Substitutions in a nanobody modelled against a bacterial excisionase

Starting nanobody (VHH): QVQLVESGGGLVQAGGSLRLSCAASGRDFDVNNHGWFRQAPGKERDIVAAILGNGIDKYYADSVKGRFTISRDNAKNTVYLQMNSLKPEDTAVYYCNANRSYPYSGEAYVSWGQGTQVTVSS

Target excisionase: MNPDLAEPISWPDIDPPPGHPVVLVTVKEAGRMLGVGRTTAYELIANGELEVVHIGRCARVPVSSILDLVEALRSRNAR

Folding the sequences together gives this model.
């Protein structure tokens, strides 16, 4: 988790750096970030390996879920 | 927990249609993501279609796109797979599932149905 996302915004405070962290992405973007296609991204969601949350009608994938999946895969391959 | 029961399978001639139903029992149906998968003999289970909790975001495998339609009816706690223009290669056991990765008040889960056989003859 990026602690900068927990900081309150106050004016005239220091502006956040350009390109502040993104914490939620679309399913398409999650696939791109994992280097997989749409089929695999939806398989991961359907199998419960990749989390989806909803903001109203919008379906989003938490970046932390992507990172957790990567760590799970790395652990599976570790000795 | 969610229990899932598939129905609507059977024997159908090539070019025919079937509608599969996946009746869900349990809470939080309207926030669950659902998928339909199929497994032919000697093959791995492959995703066919998925519908996310918003009822809007859907996925179809290339092999079924344009022929199959996934939908959900929150009033009946049921997910459907309408299968048109069926081909012999669609022959498989079809499974539905439900998942909710991080419910606010509970743990993530994945539930699977028992499956329903679809056989397309020709």
């Amino acid at each position: 988790m990026n602690p900068d996302l927990a900081e309150p915004i106050s004016w005239p405070d220091i502006d956040p750096p350009p390109g502040h962290p993104v914490v939620l992405v679309t399913v398409k973007e999650a696939g791109r970030m994992l280097g997989v296609g749409r089929t695999t991204a939806y398989e991961l969601i359907a199998n419960g390996e990749l989390e989806v949350v909803h903001i109203g009608r919008c379906a989003r994938v938490p970046v932390s879920s992507i990172l957790d999946l990567v760590e799970a895969l790395r652990s599976r391959n570790a000795r | 927990q969610v229990q899932l029961v598939e129905s609507g399978g059977g024997l159908v001639q090539a070019g025919g249609s079937l509608r599969l139903s996946c009746a869900a029992s349990g809470r939080d149906f309207d926030v669950n993501n659902h998928g339909w998968f199929r497994q032919a003999p000697g093959k791995e289970r492959d995703i066919v279609a998925a519908i996310l909790g918003n009822g809007i975001d859907k996925y179809y495998a290339d092999s079924v796109k344009g022929r199959f339609t996934i939908s959900r009816d929150n009033a009946k706690n049921t997910v459907y797979l309408q299968m048109n223009s069926l081909k012999p290669e669609d022959t498989a056991v079809y499974y539905c599932n439900a998942n909710r990765s991080y419910p606010y008040s509970g743990e993530a889960y994945v539930s699977w149905g028992q499956g329903t056989q679809v056989t397309v003859s020709s």

The starting design sat across a helical stretch of the target and the loops beyond it. In CDR2, L52 and Y59 lay against target Y42, and N54 and I56 reached target R57. CDR3 covered target A46, N47 and E51, while framework residues F37 and I47 leaned on the helix. Nothing was measured: all structures and outcomes here came from computational prediction. Numbering runs sequentially along each chain, without an antibody scheme, and residues belong to the binder unless marked as the target's.

1. A50->W and N99->F were applied to the starting design. A50 had grazed target Y42, and N99 had rested on target A46. The prediction was that, should both be made, recognition of the target would deteriorate sharply. No reliable complex emerged. Either aromatic ring may have been too large for the space against the helix.

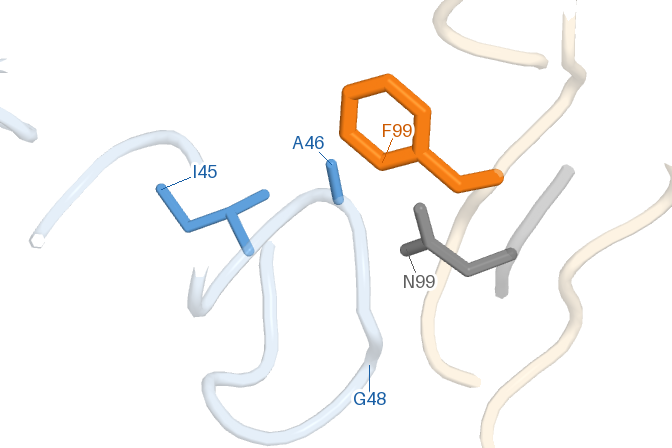
N99->F beside target I45, A46 and G48, with the old side chain gray, the new one orange and target residues blue. Only one of the repeated predictions is pictured each time, with dashes for its possible hydrogen bonds; a bond that most other predictions lack is treated as absent in the text.

2. G53->E was paired with Y59->E. G53 had brushed target H54, while Y59 had packed against target R38, T39 and Y42 and hydrogen-bonded to T39. Under these substitutions, predicted affinity moved upward, and the mutant became the running best. E53 lay against target H54. E59 kept the tyrosine's partners, adding a salt bridge to target R38 and a hydrogen bond to the target T39 backbone. A50 also settled onto target Y42, and the Y60 backbone bonded to target T39. Charge pairing plausibly helped, though the added packing at 53 could also have contributed.

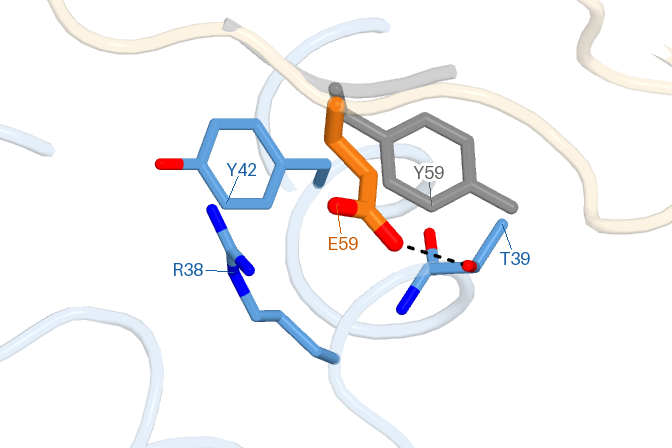
Y59->E with target R38, T39 and Y42.

3. This mutant combined L52->V, Y102->Q and A108->G. L52 had packed against target Y42, Y102 had skimmed target E51, and A108 had rested on target G48. The computed call was that binding was far down, with no dependable placement of the binder. Valine is shorter than leucine and may have fallen short of the tyrosine ring, but the CDR3 substitutions also removed contact surface.

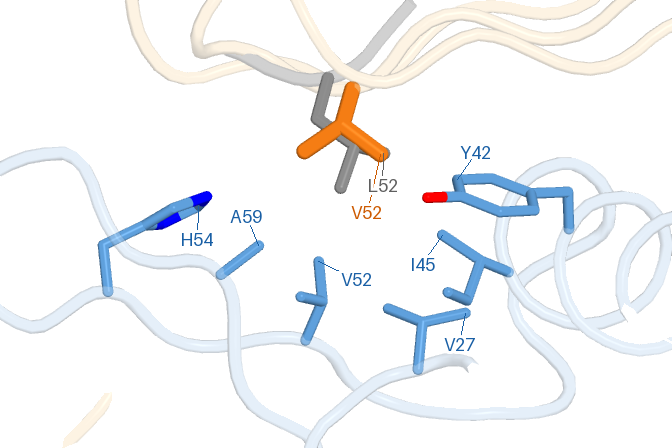
L52->V among target Y42, I45, V52 and H54.

4. N33->L, N99->P and S101->R came together. N33 had lightly touched target I45, V52 and H54, N99 had hydrogen-bonded to the target A46 backbone, and S101 had met target E51. The mutant was expected to bind much less avidly than the running best, and its position was uncertain. Proline cannot donate a hydrogen bond and restricts the backbone, which could have distorted CDR3. Any attraction between arginine and target E51 was apparently insufficient.

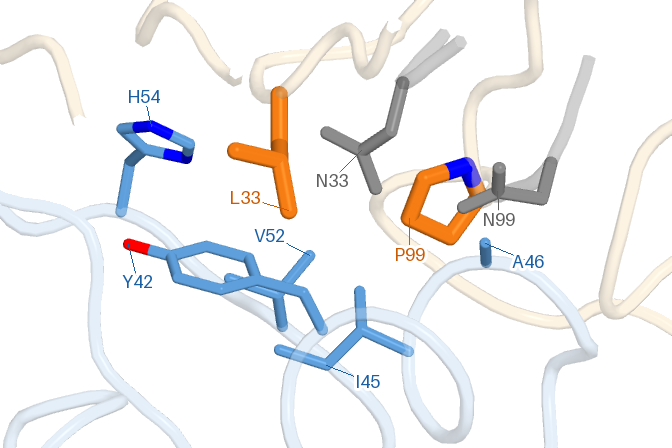
N99->P and N33->L near target I45, A46, V52 and H54.

5. CDR2 received L52->S, D57->Q and K58->R. L52 had covered target Y42, D57 had grazed target Y42, R57 and A59, and the K58 backbone had bonded to target R38. Following these substitutions, the binder was predicted to bind far less tightly, and no convincing complex formed. Putting a small polar serine in place of hydrophobic packing was a likely cost.

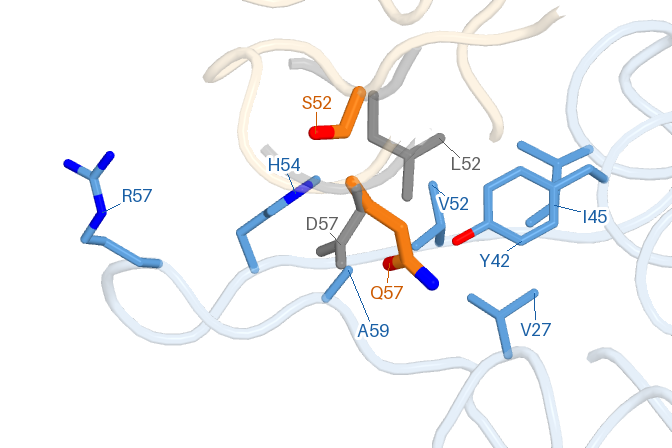
L52->S and D57->Q, overlaid on the earlier pose, near target Y42, I45, V52 and R57.

6. D57->S and K58->T were joined by V110->I. D57 had made its light contacts, K58 its backbone bond to target R38, and V110 had brushed target A46, N47 and G48. There was reason to expect weaker binding, so the mutant was set aside. T58 kept the backbone bond, and I110 packed more closely on target N47 and G48. S57 no longer reached target R57, perhaps giving up a weak charge attraction, but the contacts did not clearly explain the decline.

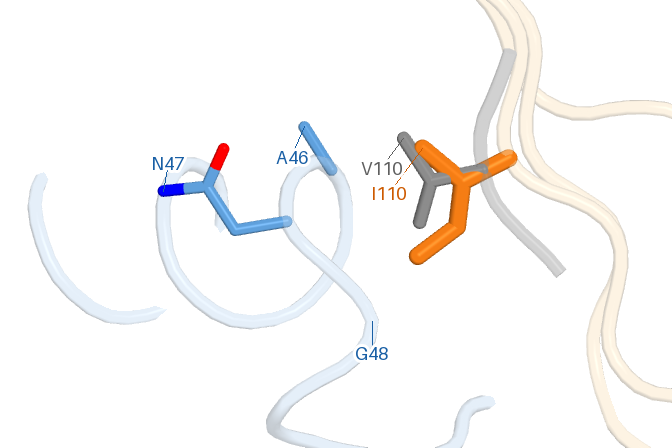
V110->I beside target A46, N47 and G48.

7. N33->I accompanied N54->W. N33 had sat loosely by target I45, V52 and H54, while N54 had packed on target H54 and bonded to the target R57 backbone. Should these be made, the prediction ran, recognition would deteriorate severely. The binder found no settled position. Tryptophan may have been too bulky to reproduce the amide's fit, and a hydrophobic residue at 33 had again brought no evident benefit.

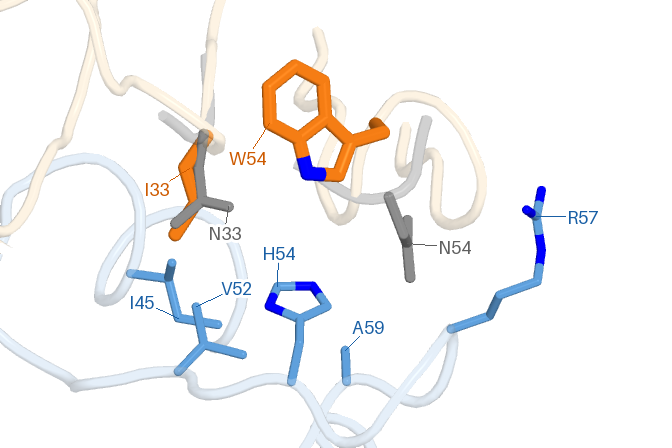
N33->I and N54->W, overlaid on the earlier pose, near target I45, V52, H54 and R57.

8. N54->D was combined with V110->F. N54 had contacted target H54 and the target R57 backbone, and V110 had skirted target A46 to G48. Under this pair, modelled affinity moved steeply downward, leaving no trustworthy pose. Aspartate has the shape of asparagine but lacks its hydrogen-bond donor, which may have mattered. The phenylalanine could equally have crowded the end of the helix.

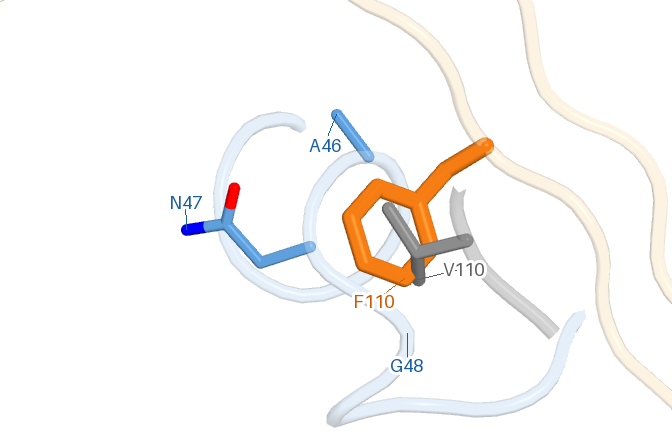
V110->F beside target A46, N47 and G48.

9. The substitutions were K58->V, E59->D and N99->H. K58 and N99 had bonded to target R38 and A46 respectively, and E59 had held target R38 and T39 while packing on target Y42. The predicted call was that binding was sharply down, without a credible complex. Aspartate kept the charge but may have been too short for the same polar contacts. Histidine again put a ring at 99, where room may have been limited.

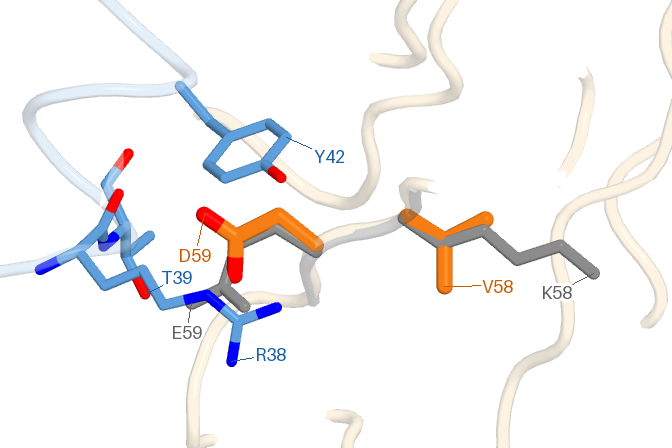
E59->D and K58->V, overlaid on the earlier pose, with target R38, T39 and Y42.

10. L52->T was made with D57->S. L52 had lain on target Y42, and D57 had lightly touched target Y42, R57 and A59. By prediction, this mutant should bind far less avidly than the running best, and it could not be placed reliably. S57 had been compatible with a defined complex in mutant 6, so suspicion fell mainly on the shorter, more polar threonine at 52.

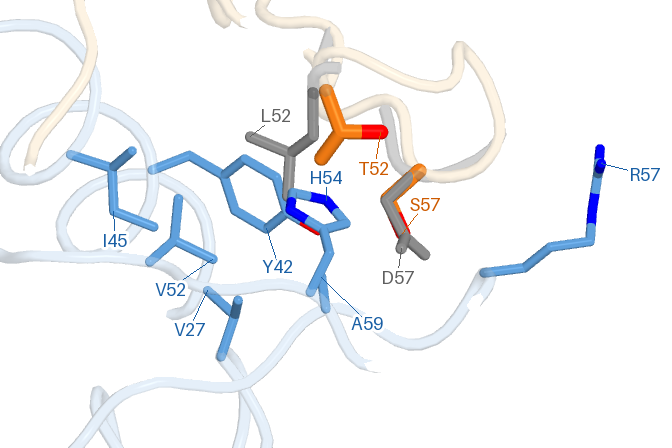
L52->T and D57->S, overlaid on the earlier pose, near target Y42, I45, V52 and R57.

11. L52->I, E53->D and A108->L were tested together. The old residues had packed against target Y42, H54 and G48, in that order. Following this set, the binder was expected to bind much less tightly, and its orientation was unresolved. Isoleucine is as hydrophobic as leucine but branches nearer the backbone, so shape may have mattered at 52. The shorter acid at 53 and the bulk at 108 remained alternative explanations.

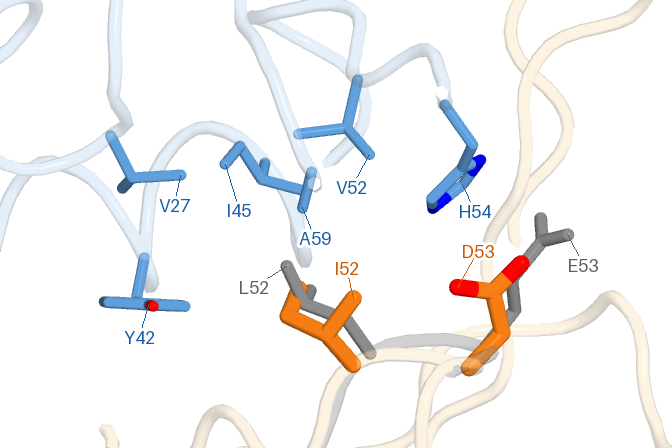
L52->I and E53->D near target Y42, I45, V52 and H54.

12. This mutant carried E59->H, N99->G and Y109->D. E59 had formed the salt bridge with target R38, N99 had bonded to the target A46 backbone, and Y109 had made no lasting contact. There was reason to expect stronger binding, and the mutant became the running best. H59 gave up the salt bridge but still packed on target R38, T39 and Y42 and hydrogen-bonded to T39. G99 bonded to target A46 backbone to backbone, and D109 grazed target N47 and G48.

The neighbours shifted too. N33 gained packing on target I45 and L52 on target V52, while F37 moved from target A46 to E43. I47 left target Y42, and N54 lost its bond to target R57. Removing the side chain at 99 may have let the binder settle closer, consistent with the poor predictions for mutants carrying phenylalanine, proline or histidine there, although glycine was never tested alone.

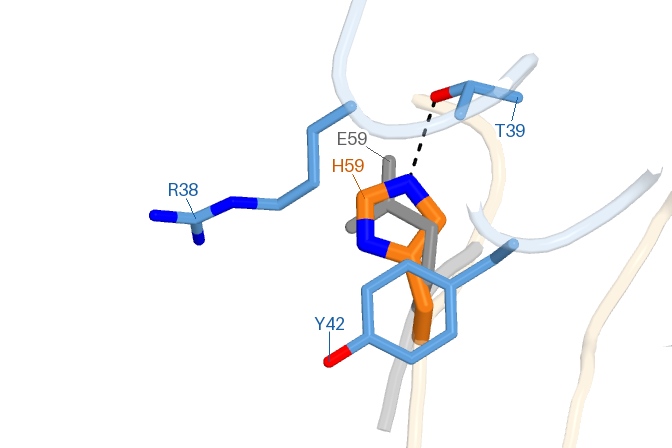
E59->H with target R38, T39 and Y42.

13. V31->K, R100->Y and S101->Y were introduced. V31 had made no persistent contact, R100 had brushed target G48, and S101 had packed on target E51. Should all three be made, recognition was predicted to improve, and this mutant became the running best. Y101 spread across target G48, E49, L50, E51 and S65 and hydrogen-bonded to target D68, while A108 gained target E49. K31 stayed clear of the target and Y100 only grazed it. Y101 was therefore the likeliest contributor, with a broad ring to cover the loop and a hydroxyl to reach the acid beyond.

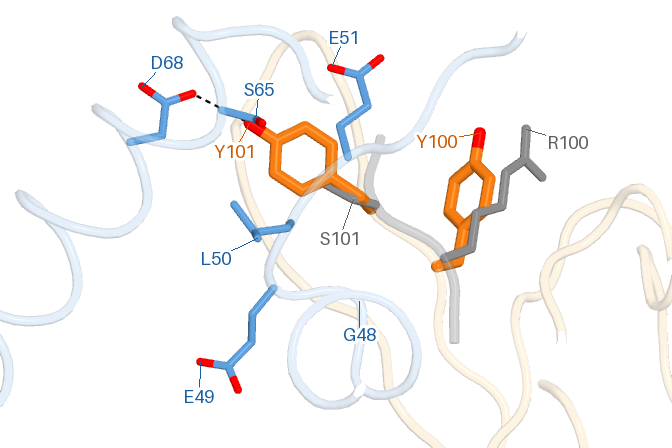
S101->Y and R100->Y with target G48 to E51, S65 and D68.

14. D57->T, Y101->A and A108->E followed. D57 had rested on target A59, Y101 had spanned the target G48 to E51 loop and bonded to target D68, and A108 had packed on target G48 and E49. Under these substitutions, predicted affinity fell a long way, and no firm pose remained. Alanine could supply neither the ring nor the hydroxyl, and E108 may also have been repelled by target E49.

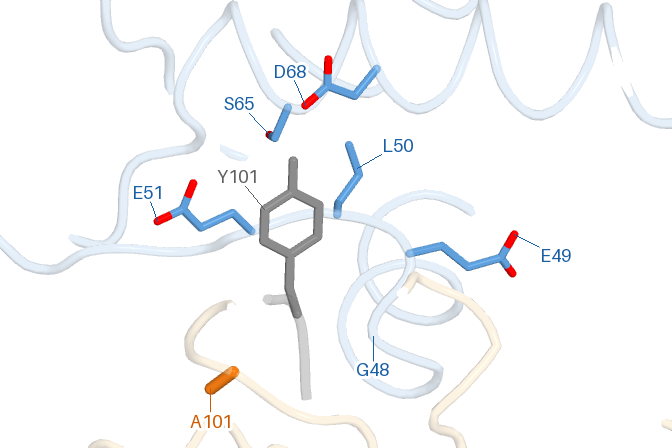
Y101->A, overlaid on the earlier pose, with target G48 to E51, S65 and D68.

15. CDR3 received N97->V, Y100->K and V110->P. N97 had hydrogen-bonded to target N47, V110 had packed against the same residue, and Y100 had skimmed target G48. The modelled call was that binding was heavily down, with no reliable arrangement of the chains. Valine could not make the side-chain hydrogen bond, and proline may have bent the base of the loop.

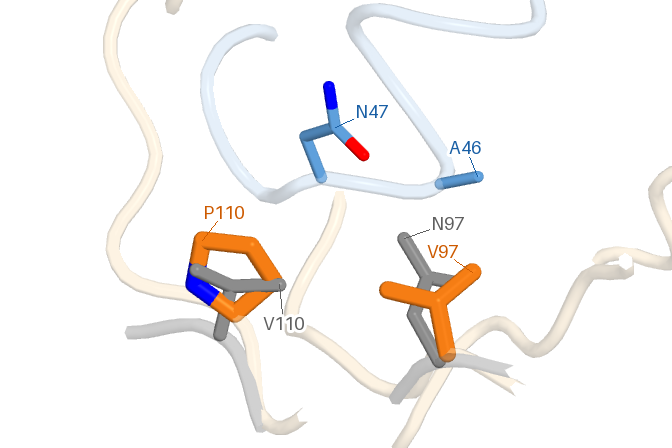
N97->V and V110->P, overlaid on the earlier pose, beside target A46 and N47.

16. N54->T, A98->F and A108->K were combined. N54 had packed on and bonded to target H54, A98 had grazed target A46, and A108 had lain on target G48 and E49. The mutant was expected to bind less avidly than the running best and was not kept. T54 retained the packing without the hydrogen bond. F98 still only grazed target A46, although N97 gained packing there. K108 touched target G48 but made no salt bridge to target E49, and Y101 lost its packing on target G48, E49 and L50. Extra bulk in CDR3 may have lifted the tyrosine off that loop.

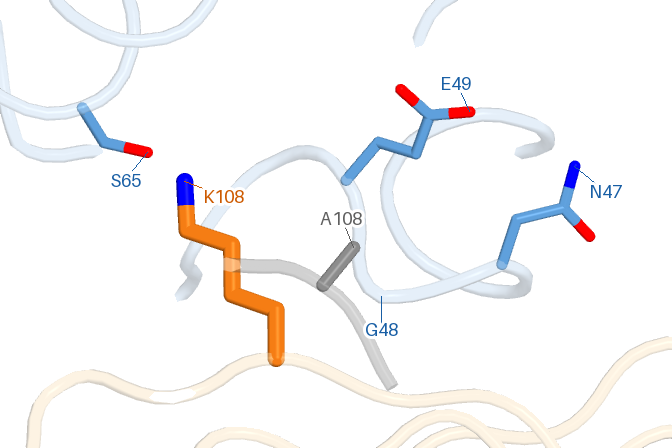
A108->K near target N47, G48, E49 and S65.

17. G35->L, A98->Y and A108->Q were made together. G35 and A98 had both lightly touched target A46, and A108 had packed on target G48 and E49. Following these substitutions, the binder was predicted to bind far less tightly, and no credible complex appeared. Each enlarged a small residue facing the target, so crowding was a reasonable inference.

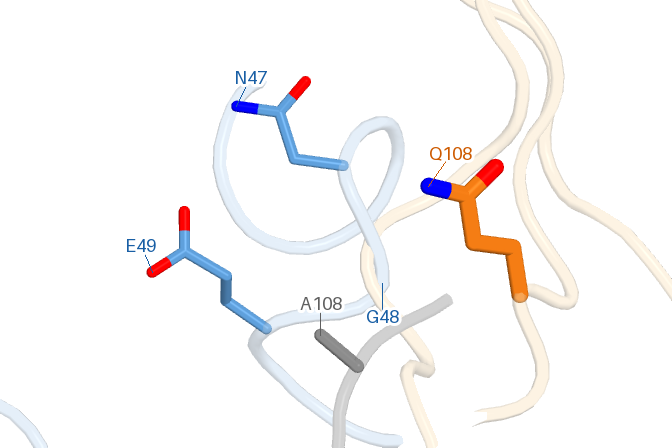
A108->Q, overlaid on the earlier pose, near target N47, G48 and E49.

18. D57->W, H59->F and N97->S were applied. D57 had packed on target A59, H59 had covered target R38, T39 and Y42 with a hydrogen bond to T39, and N97 had bonded to target N47. There was reason to expect much weaker binding, and the binder's placement was uncertain. Phenylalanine lacks the polar group that tyrosine, glutamate and histidine had each offered target T39. A bulky W57 or a short S97 could also have been responsible.

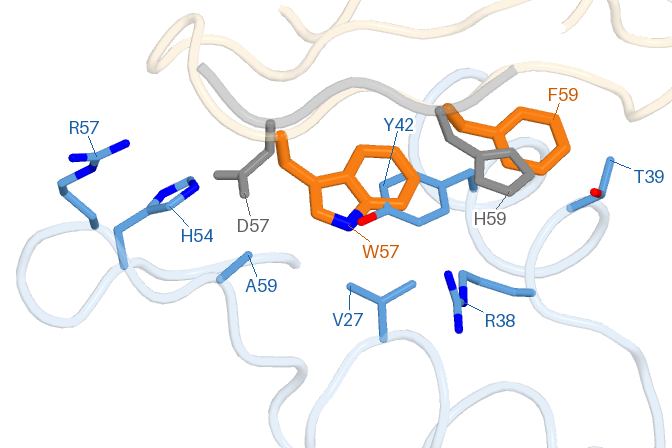
H59->F and D57->W, overlaid on the earlier pose, near target R38, T39, Y42, R57 and A59.

The best design overall was mutant 13, which differed from the start by V31->K, G53->E, Y59->H, N99->G, R100->Y, S101->Y and Y109->D. Its predicted binding was far better than that of the starting design, and its modelled interface was moderately confident.

Final sequence: QVQLVESGGGLVQAGGSLRLSCAASGRDFDKNNHGWFRQAPGKERDIVAAILENGIDKHYADSVKGRFTISRDNAKNTVYLQMNSLKPEDTAVYYCNAGYYYPYSGEADVSWGQGTQVTVSS

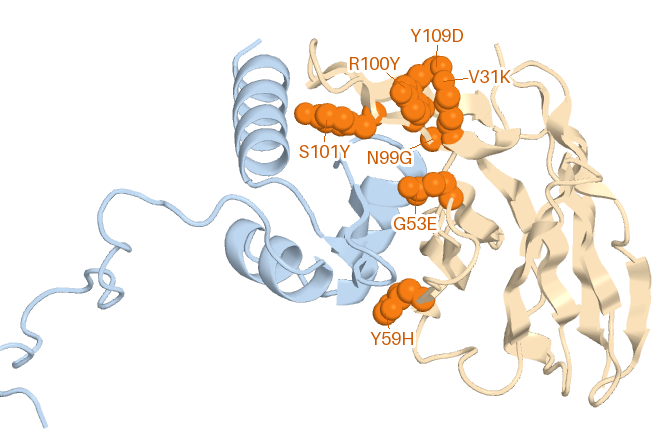
The whole final complex, with the target pale blue, the binder pale orange and side chains that differ from the start as orange spheres.

Every mutant carried several substitutions, so the preferences at single positions remain inferences. In CDR2, the predictions favored leucine at 52 against target Y42, I45 and V52, and a polar side chain at 59 long enough to hydrogen-bond to target T39. Histidine and glutamate both served at 59, so a salt bridge to target R38 appeared optional. E53 and N54 supplied hydrogen bonds to target H54, and D57 packed on target A59.

In CDR3, the predictions favored glycine at 99 for backbone pairing with target A46, asparagine at 97 to bond to target N47, and tyrosine at 101 to cover the target G48 to E51 loop and reach target D68. Alanine at 108 and valine at 110 suited the close fit beside target N47 to E49. They argued against shorter or differently branched residues at 52, an overly short or nonpolar side chain at 59, loss of the amides at 54 and 97, proline at 99 or 110, and added bulk at 35, 50, 98, 99 or 108.